Substitutions in a nanobody designed against a DUF1653 domain-containing protein

The starting design was a 121-residue nanobody that sat against helices and strands of a DUF1653 domain-containing protein, using all three CDR loops and part of its framework. All structures and binding effects described here were computed, and none was measured.

Target sequence: MYRYYRHFKGNWYVVRSIGRDTDTIKSKVAYQTLYSNTEKNIKEGDEFYRDYDEFIVETDKEKYPNAEQKYRFMNVEELKKQLGEERVKEMVNNELFGGR

Starting design: EVQLVESGGGLVQPGGSLRLSCAASGSIFSINAMAWYRQAPGKGRELVAGILDGDFIVYADSVKGRFTISRDNAKNTLYLQMNSLRPEDTAVYYCAFDILLPGGPYYGFYWGQGTLVTVSS

Modelled complex:
Amino acid sequence: MYRYYRHFKGNWYVVRSIGRDTDTIKSKVAYQTLYSNTEKNIKEGDEFYRDYDEFIVETDKEKYPNAEQKYRFMNVEELKKQLGEERVKEMVNNELFGGR
Amino acid sequence: EVQLVESGGGLVQPGGSLRLSCAASGSIFSINAMAWYRQAPGKGRELVAGILDGDFIVYADSVKGRFTISRDNAKNTLYLQMNSLRPEDTAVYYCAFDILLPGGPYYGFYWGQGTLVTVSS
Repeated sequence: MYRYYRHFKGNWYVVRSIGRDTDTIKSKVAYQTLYSNTEKNIKEGDEFYRDYDEFIVETDKEKYPNAEQKYRFMNVEELKKQLGEERVKEMVNNELFGGR
Repeated sequence: EVQLVESGGGLVQPGGSLRLSCAASGSIFSINAMAWYRQAPGKGRELVAGILDGDFIVYADSVKGRFTISRDNAKNTLYLQMNSLRPEDTAVYYCAFDILLPGGPYYGFYWGQGTLVTVSS
């Protein structure tokens, strides 16, 4: 199971689980940041939840015309298929491991 | 408590080889990423090689073709085979694992204490 996902803005997350909301019964993605951002009060390891339907949506090309990836969140295998292995190695090296 | 222990460092001549090991011990639910970093005197820490999602491997450009990262999941052990060593490879080498603990939702990036590799005539 590929747990590591890149948001199209270059931030990385680990998906911990996919479960259902007890109130809505909709699927939710539980994921944690692999980065910190003091302006947004985000610390590495912070846990977020998002509807699965929102997690799998395409990147808004009109709002973000320079975004490289088709979907807002993509795992390593999806990124390799779209962008090629060498580009993804650069991303992982610089953004995921390099930011640690 | 989780502990990472590196071993295999030492003094070696240029062109020589060393194999580093890093064993994780303690109460661990899963290990999702593993990496080797190094830090030379007076320099910042840099990535050497990493394994993500069990089978996606990256290397720093300076070590490609000379170093090989590998792992043994049954033993929670990470390896670095270092061949064709050069004086500029001299550094303290650290392993780091992205670990999920039992009973908790927390992924943490855990570091070993380091092992010194000296490449000199």

Numbering runs sequentially along each chain and follows no antibody scheme. Binder A33, A35, L47, V58 and F109 surrounded target F97, while binder N32, A33, L52, D53 and D98 met target Y4. In CDR2, binder F56 lay against the target's helices. Framework residues Y37 and R45 hydrogen-bonded to the target backbone at F97 and R100, respectively. Each mutant was made from the best design so far, called the template, and compared with it.

The first mutant combined F56->I, Y59->L and Y106->W. In CDR2, F56 had rested on target V76, K80, V88, K89 and V92, and Y59 had grazed target N93. In CDR3, Y106 had touched target G45. Following these substitutions, the complex showed impaired predicted binding, and the template was kept. I56 no longer reached target V88 and L59 made no lasting contact, although W106 added target Q32, L34 and E44. The smaller residue at 56 may have covered the helices less well, but its effect was not isolated.

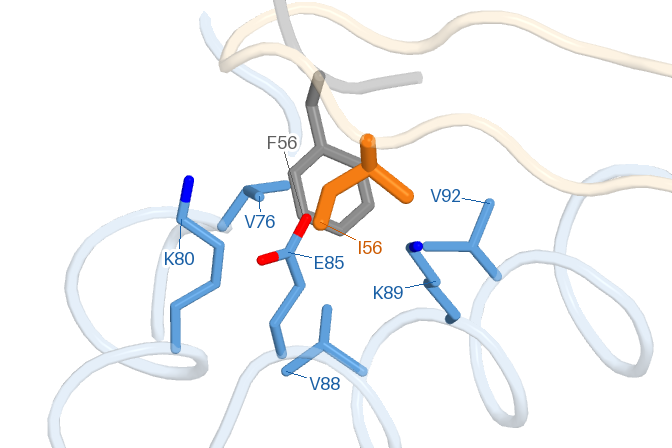
F56->I beside target V76, K80, V88, K89 and V92, with the old side chain gray, the new one orange and target residues blue. These views use one predicted model apiece and draw its polar contacts as dashes; the discussion ignores those that don't recur across predictions.

Next came Y107->N, at a CDR3 residue that had only brushed target Q32. On this substitution, the prediction was that binding stayed put, so the template did too. N107 had no stable partner, and the ring had probably contributed little in this design.

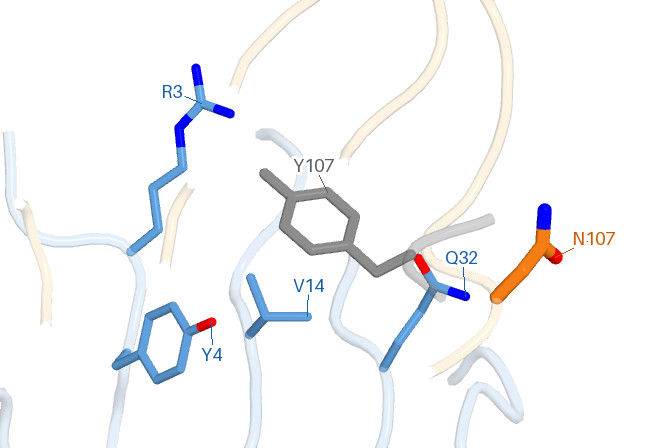
Y107->N near target R3, Y4, V14 and Q32.

A33->Y, I57->W and F109->Q spanned all three loops. A33 had sat against target Y4 and F97, I57 had skimmed target K89, and F109 had leaned on target F97 and R100. Where these substitutions were made, predicted affinity fell sharply, and they were discarded. The mutant could not be placed reliably on the target. A tyrosine may not have fitted where alanine met two aromatic rings, though either other change could have contributed.

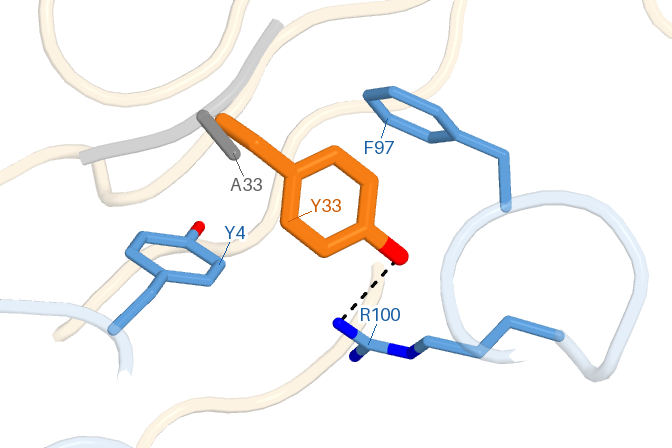
A33->Y with target Y4, F97 and R100.

L52->I altered a CDR2 residue lying against target Y4, V92 and L96. With this substitution, the binder was predicted to grip the target better, and the mutant became the template. I52 kept those partners and added target V76 and F97. Isoleucine is as large as leucine but branches nearer the backbone, a shape that apparently suited this hydrophobic patch. Nearby, binder S30 and N32 picked up target Y2, while binder D53 let go of it and rearranged its contacts.

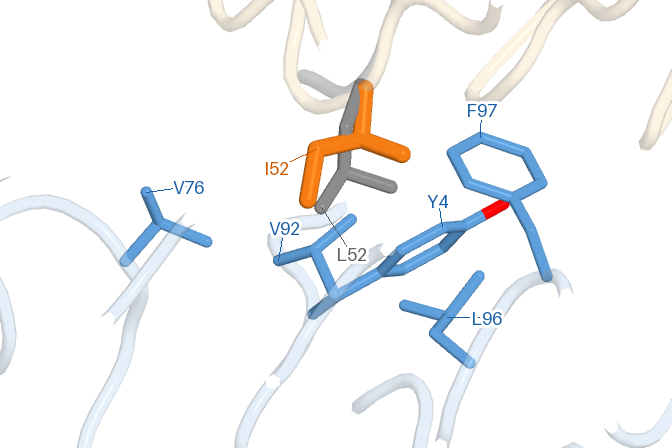
L52->I among target Y4, V76, V92, L96 and F97.

D53->N removed the charge from the adjacent CDR2 residue, which now touched target R3 and hydrogen-bonded to the backbone of target Y4. The computed reading was a probable loss in affinity, so the template stood. N53 only grazed target Y2, Y4 and V76, and binder S30 and N32 lost their hold on Y2. A new backbone hydrogen bond from binder F109 to target E44 seemingly did not compensate. In this setting, aspartate may have helped seat the target's N-terminal segment.

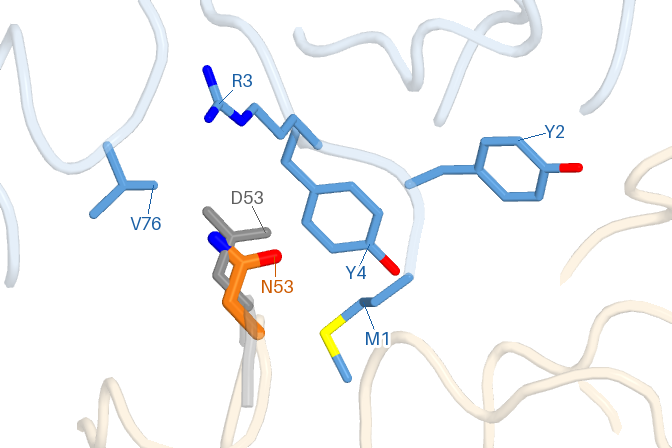
D53->N near target Y2, R3, Y4 and V76.

Another mutant joined D53->N to I51->T and D98->Y. D53 had met target R3 and Y4, and I51, also in CDR2, had scarcely reached target F97. D98, in CDR3, had hydrogen-bonded to target Y4 and formed a salt bridge with target R100, close to the like charge of target E44. Of template and mutant, the better predicted binder was the template, by far. Y98 contacted target L34, E44, L96 and R100 but lost the Y4 bond and the salt bridge. N53 shifted to target M1 and Y2, T51 stayed marginal, and binder I52 lost target V76. The added contacts perhaps came at the expense of more useful ones.

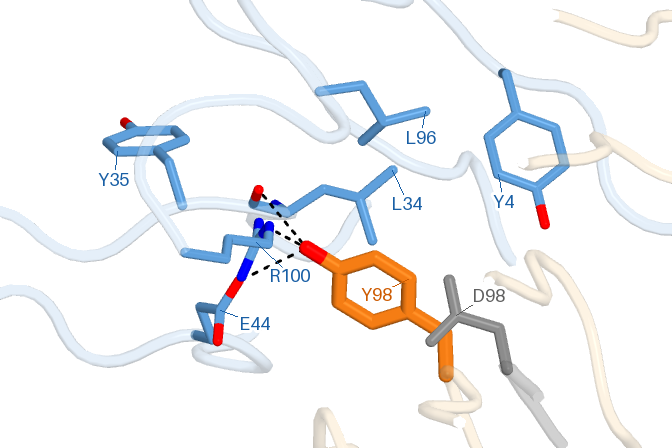
D98->Y with target Y4, L34, E44, L96 and R100.

N32->E, D53->N and G108->K were then made together. N32, in CDR1, had touched target Y2 and Y4 and bonded to the Y2 backbone. D53 had met target R3 and Y4, and G108, in CDR3, had brushed target E44 and R100. With these substitutions, the binder gripped the target better in the prediction, and all three entered the template. E32 bonded to the backbone of target R3 and lay against R3 and Y4. Binder N53, I52, D55 and F56 all engaged target Y2, K108 found no regular partner, and binder D98 lost both its salt bridge and its closeness to target E44. Since D53->N alone had been unfavorable, the gain presumably depended on one or both companions, perhaps through the regrouping around Y2.

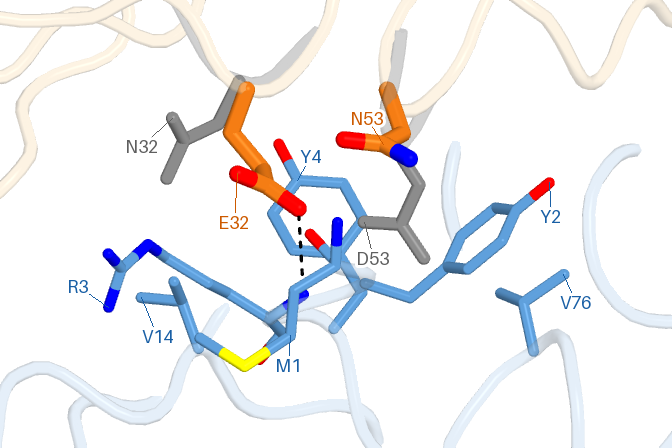
N32->E and D53->N beside target Y2, R3 and Y4.

The next mutant carried I51->W, Y107->Q and F109->E. I51 had grazed target F97, and F109 had rested on target R100. In the new template, Y107 lay against target R3 and V14, hydrogen-bonding to R3 and, through its backbone, to target Q32. Following these changes, the complex showed greatly impaired predicted binding, and none was kept. Q107 retained V14 and bonded to target Y4 but lost R3. E109 formed a salt bridge with R100 while approaching negatively charged target E44. W51 remained peripheral, yet binder A33 lost target Y4 and F97. New salt bridges apparently could not offset lost packing and possible repulsion.

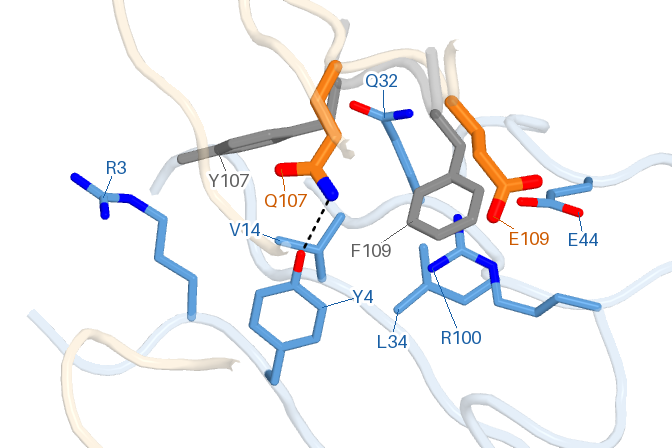
Y107->Q and F109->E with target R3, Y4, V14, E44 and R100.

I52->Y, N53->L and F109->Q followed. I52 had nestled among target Y2, Y4, V76, V92, L96 and F97, while N53 had touched target Y2 and F109 target R100. Where these substitutions were made, computed affinity dropped steeply, leaving the template in place. No dependable bound arrangement emerged. Tyrosine may have overfilled the space at 52, but there were no contacts to confirm this.

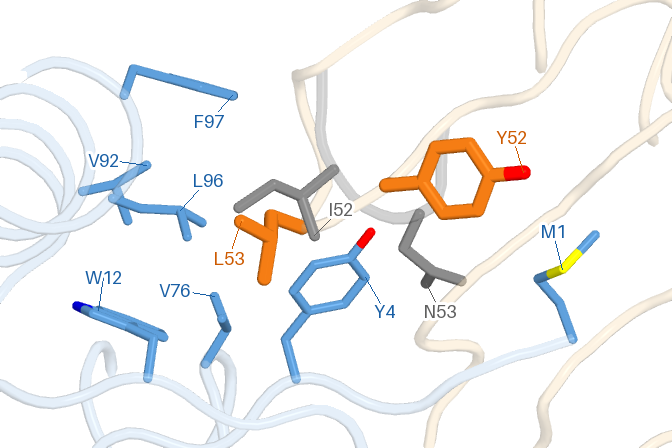
I52->Y and N53->L near target Y4, V76, V92, L96 and F97.

L101->P changed a CDR3 residue with no persistent target contact. With proline there, the binder was expected to grip about the same, and the template was retained. P101 also stayed clear of the target. Binder V58 gained target N93 and binder D98 regained its salt bridge to target R100, without evident benefit. The loop seemed to tolerate a more constrained backbone here.

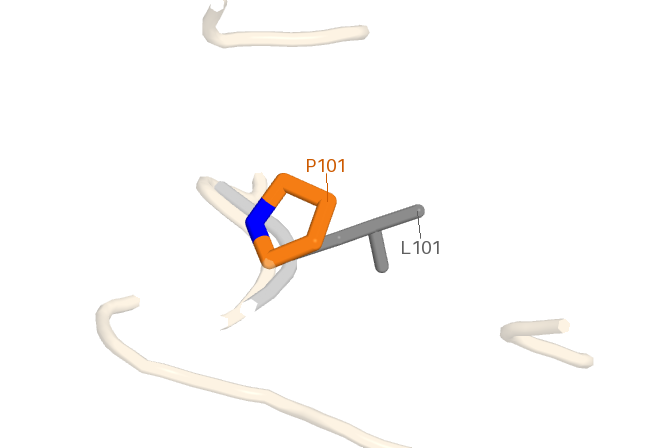
L101->P, with no target residue close enough to be drawn.

M34->T, V58->L and P105->D made one change in each loop. M34 had skimmed target F97, V58 had sat on target K89, V92 and F97, and the P105 backbone had bonded to target R16. The modelled verdict was a probable large loss in affinity, and the mutant was set aside. T34 stayed marginal, L58 added target N93, and D105 added a backbone bond to target Q32. However, binder I52 lost target L96, binder F56 lost target V92, and binder Y59 lost its backbone bond to N93. The longer leucine may have displaced CDR2, or threonine may have disturbed the nanobody's core.

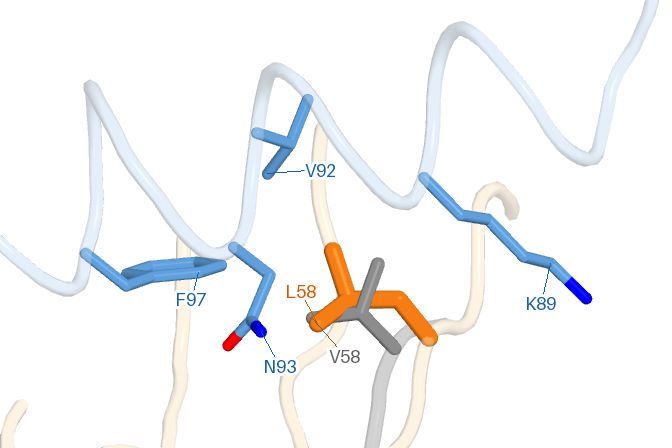
V58->L against target K89, V92, N93 and F97.

Y59->H, D98->H and F109->L came next. The Y59 backbone had bonded to target N93, D98 had touched and hydrogen-bonded to target Y4, and F109 had leaned on target R100. Between this mutant and the template, the prediction strongly favored the template. The mutant's position on the target was too uncertain to explain why, though losing the aspartate's bond to Y4 was one possibility.

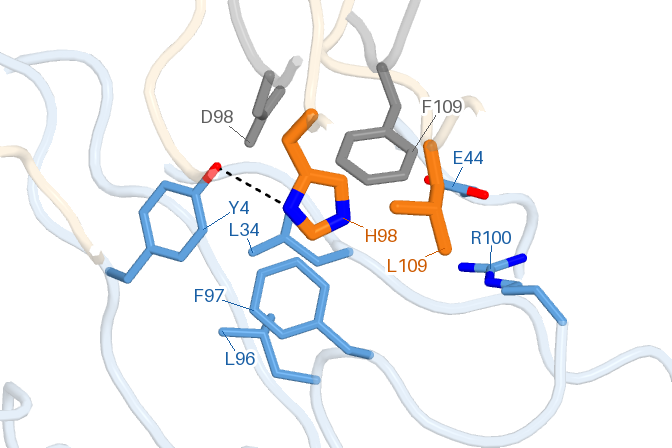
D98->H and F109->L near target Y4, E44, F97 and R100.

F29->Y added a hydroxyl to a CDR1 ring that had no lasting contact with the target. Following this substitution, the complex showed essentially unchanged predicted binding, and the template remained. Y29 likewise found no partner, which probably explained the indifference. Binder F56 lost its contact with target E85 at no apparent cost.

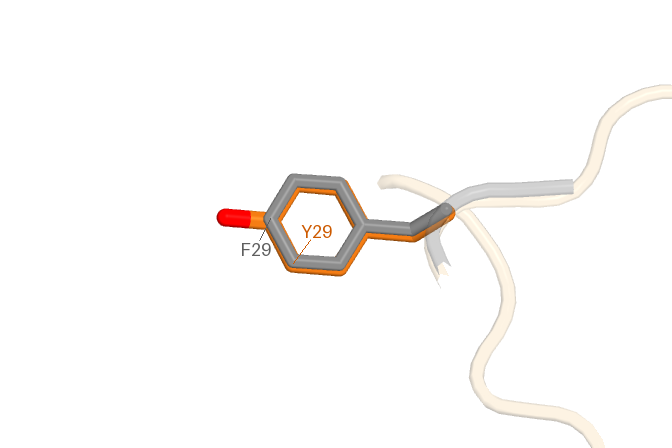
F29->Y, with no target residue near enough to show.

F29->Y was also combined with P105->D and K108->H in CDR3. Of the old residues, only P105 had consistently met the target, through its backbone bond to R16. For this trio, computed binding stayed level, and nothing was carried forward. D105 kept that bond, while Y29 and H108 remained unengaged. A backbone contact can survive a change of side chain, and this tolerance suggested that M34->T or V58->L had driven the earlier loss involving P105->D.

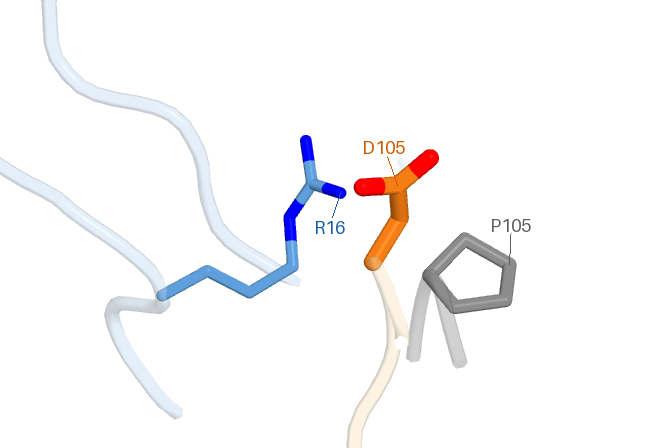
P105->D beside target R16.

A33->M, I51->G and I52->V enlarged one CDR1 residue and shrank two in CDR2. A33 had touched target Y4 and F97, I51 had grazed F97, and I52 had bridged target Y2 and Y4 to the helices. Where these changes were made, predicted affinity slid a long way, and the template was kept. M33 added target R100 and G51 remained marginal, but V52 held only Y4. Binder E32 lost target R3, and binder D55 lost its bond to Y2. Valine may have been too small for the patch, or methionine and the flexible glycine may have unseated it.

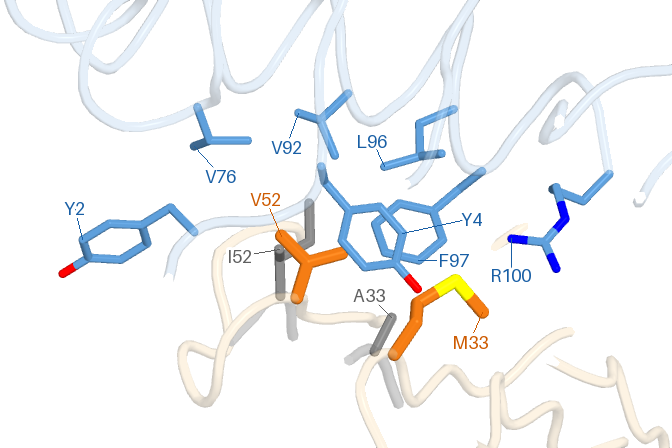
I52->V and A33->M among target Y2, Y4, V76, V92, L96, F97 and R100.

F56->W enlarged the CDR2 ring that had covered target Y2, V76, K80, E85, V88, K89 and V92. With tryptophan, the binder was predicted to grip far worse, so phenylalanine stayed. W56 kept the helical partners and hydrogen-bonded to E85, but it lost Y2. Binder D55 and Y107 also lost their bonds to target Y2 and R3, respectively, although salt bridges appeared elsewhere. The bulkier ring probably upset the fit around the target's N-terminus.

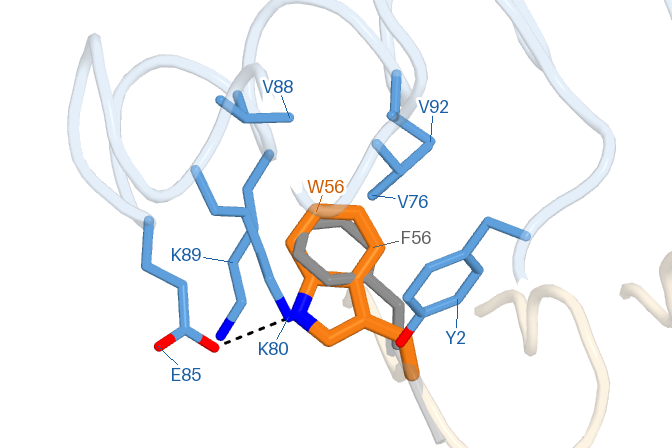
F56->W with target Y2, V76, K80, E85, V88, K89 and V92.

F56->D, D98->F and F109->Y replaced the ring on the target's helices, the aspartate bonded to target Y4 and the ring on target R100. The computed reading was probably a large loss in affinity, and the mutant was not adopted. No trustworthy placement was found. Putting a charge on a largely nonpolar surface and removing a hydrogen bond were plausible causes that could not be separated.

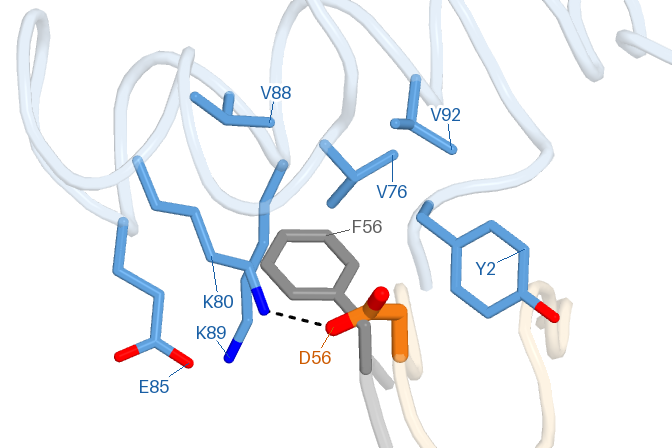
F56->D near target Y2, V76, K80, E85, V88, K89 and V92.

The best design overall carried N32->E, L52->I, D53->N and G108->K. It had a confidently modelled interface and was predicted to bind far better than the start.

Final design: EVQLVESGGGLVQPGGSLRLSCAASGSIFSIEAMAWYRQAPGKGRELVAGIINGDFIVYADSVKGRFTISRDNAKNTLYLQMNSLRPEDTAVYYCAFDILLPGGPYYKFYWGQGTLVTVSS

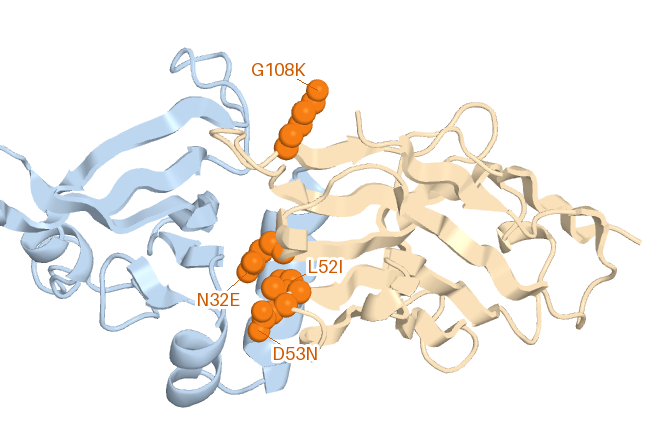
The whole final complex, with the target pale blue, the binder pale orange and the side chains that differ from the start as orange spheres.

Taken together, the predictions favored a close hydrophobic fit around target Y4, F97 and the neighboring helical surface. Isoleucine at binder 52 was the only substitution shown to help by itself, and phenylalanine at 56 was clearly preferred to tryptophan. Small A33 and A35, with L47 and V58, completed the binder's packing around F97. Mutants that enlarged 33 or 58, or resized 52, fared badly, though always alongside other changes.

Around that center, the predictions favored binder E32, N53 and D55 together along target Y2 to Y4, with N53 unfavorable when introduced alone. They also favored keeping binder D98 bonded to target Y4, Y107 against target R3 and V14, and F109 on target R100, while framework Y37 and R45 held the target backbone. Binder positions 29, 101, 105 and 108 tolerated change in the final template without gain. The moves to avoid were adding bulk at snug positions and giving up established packing for extra hydrogen bonds or salt bridges.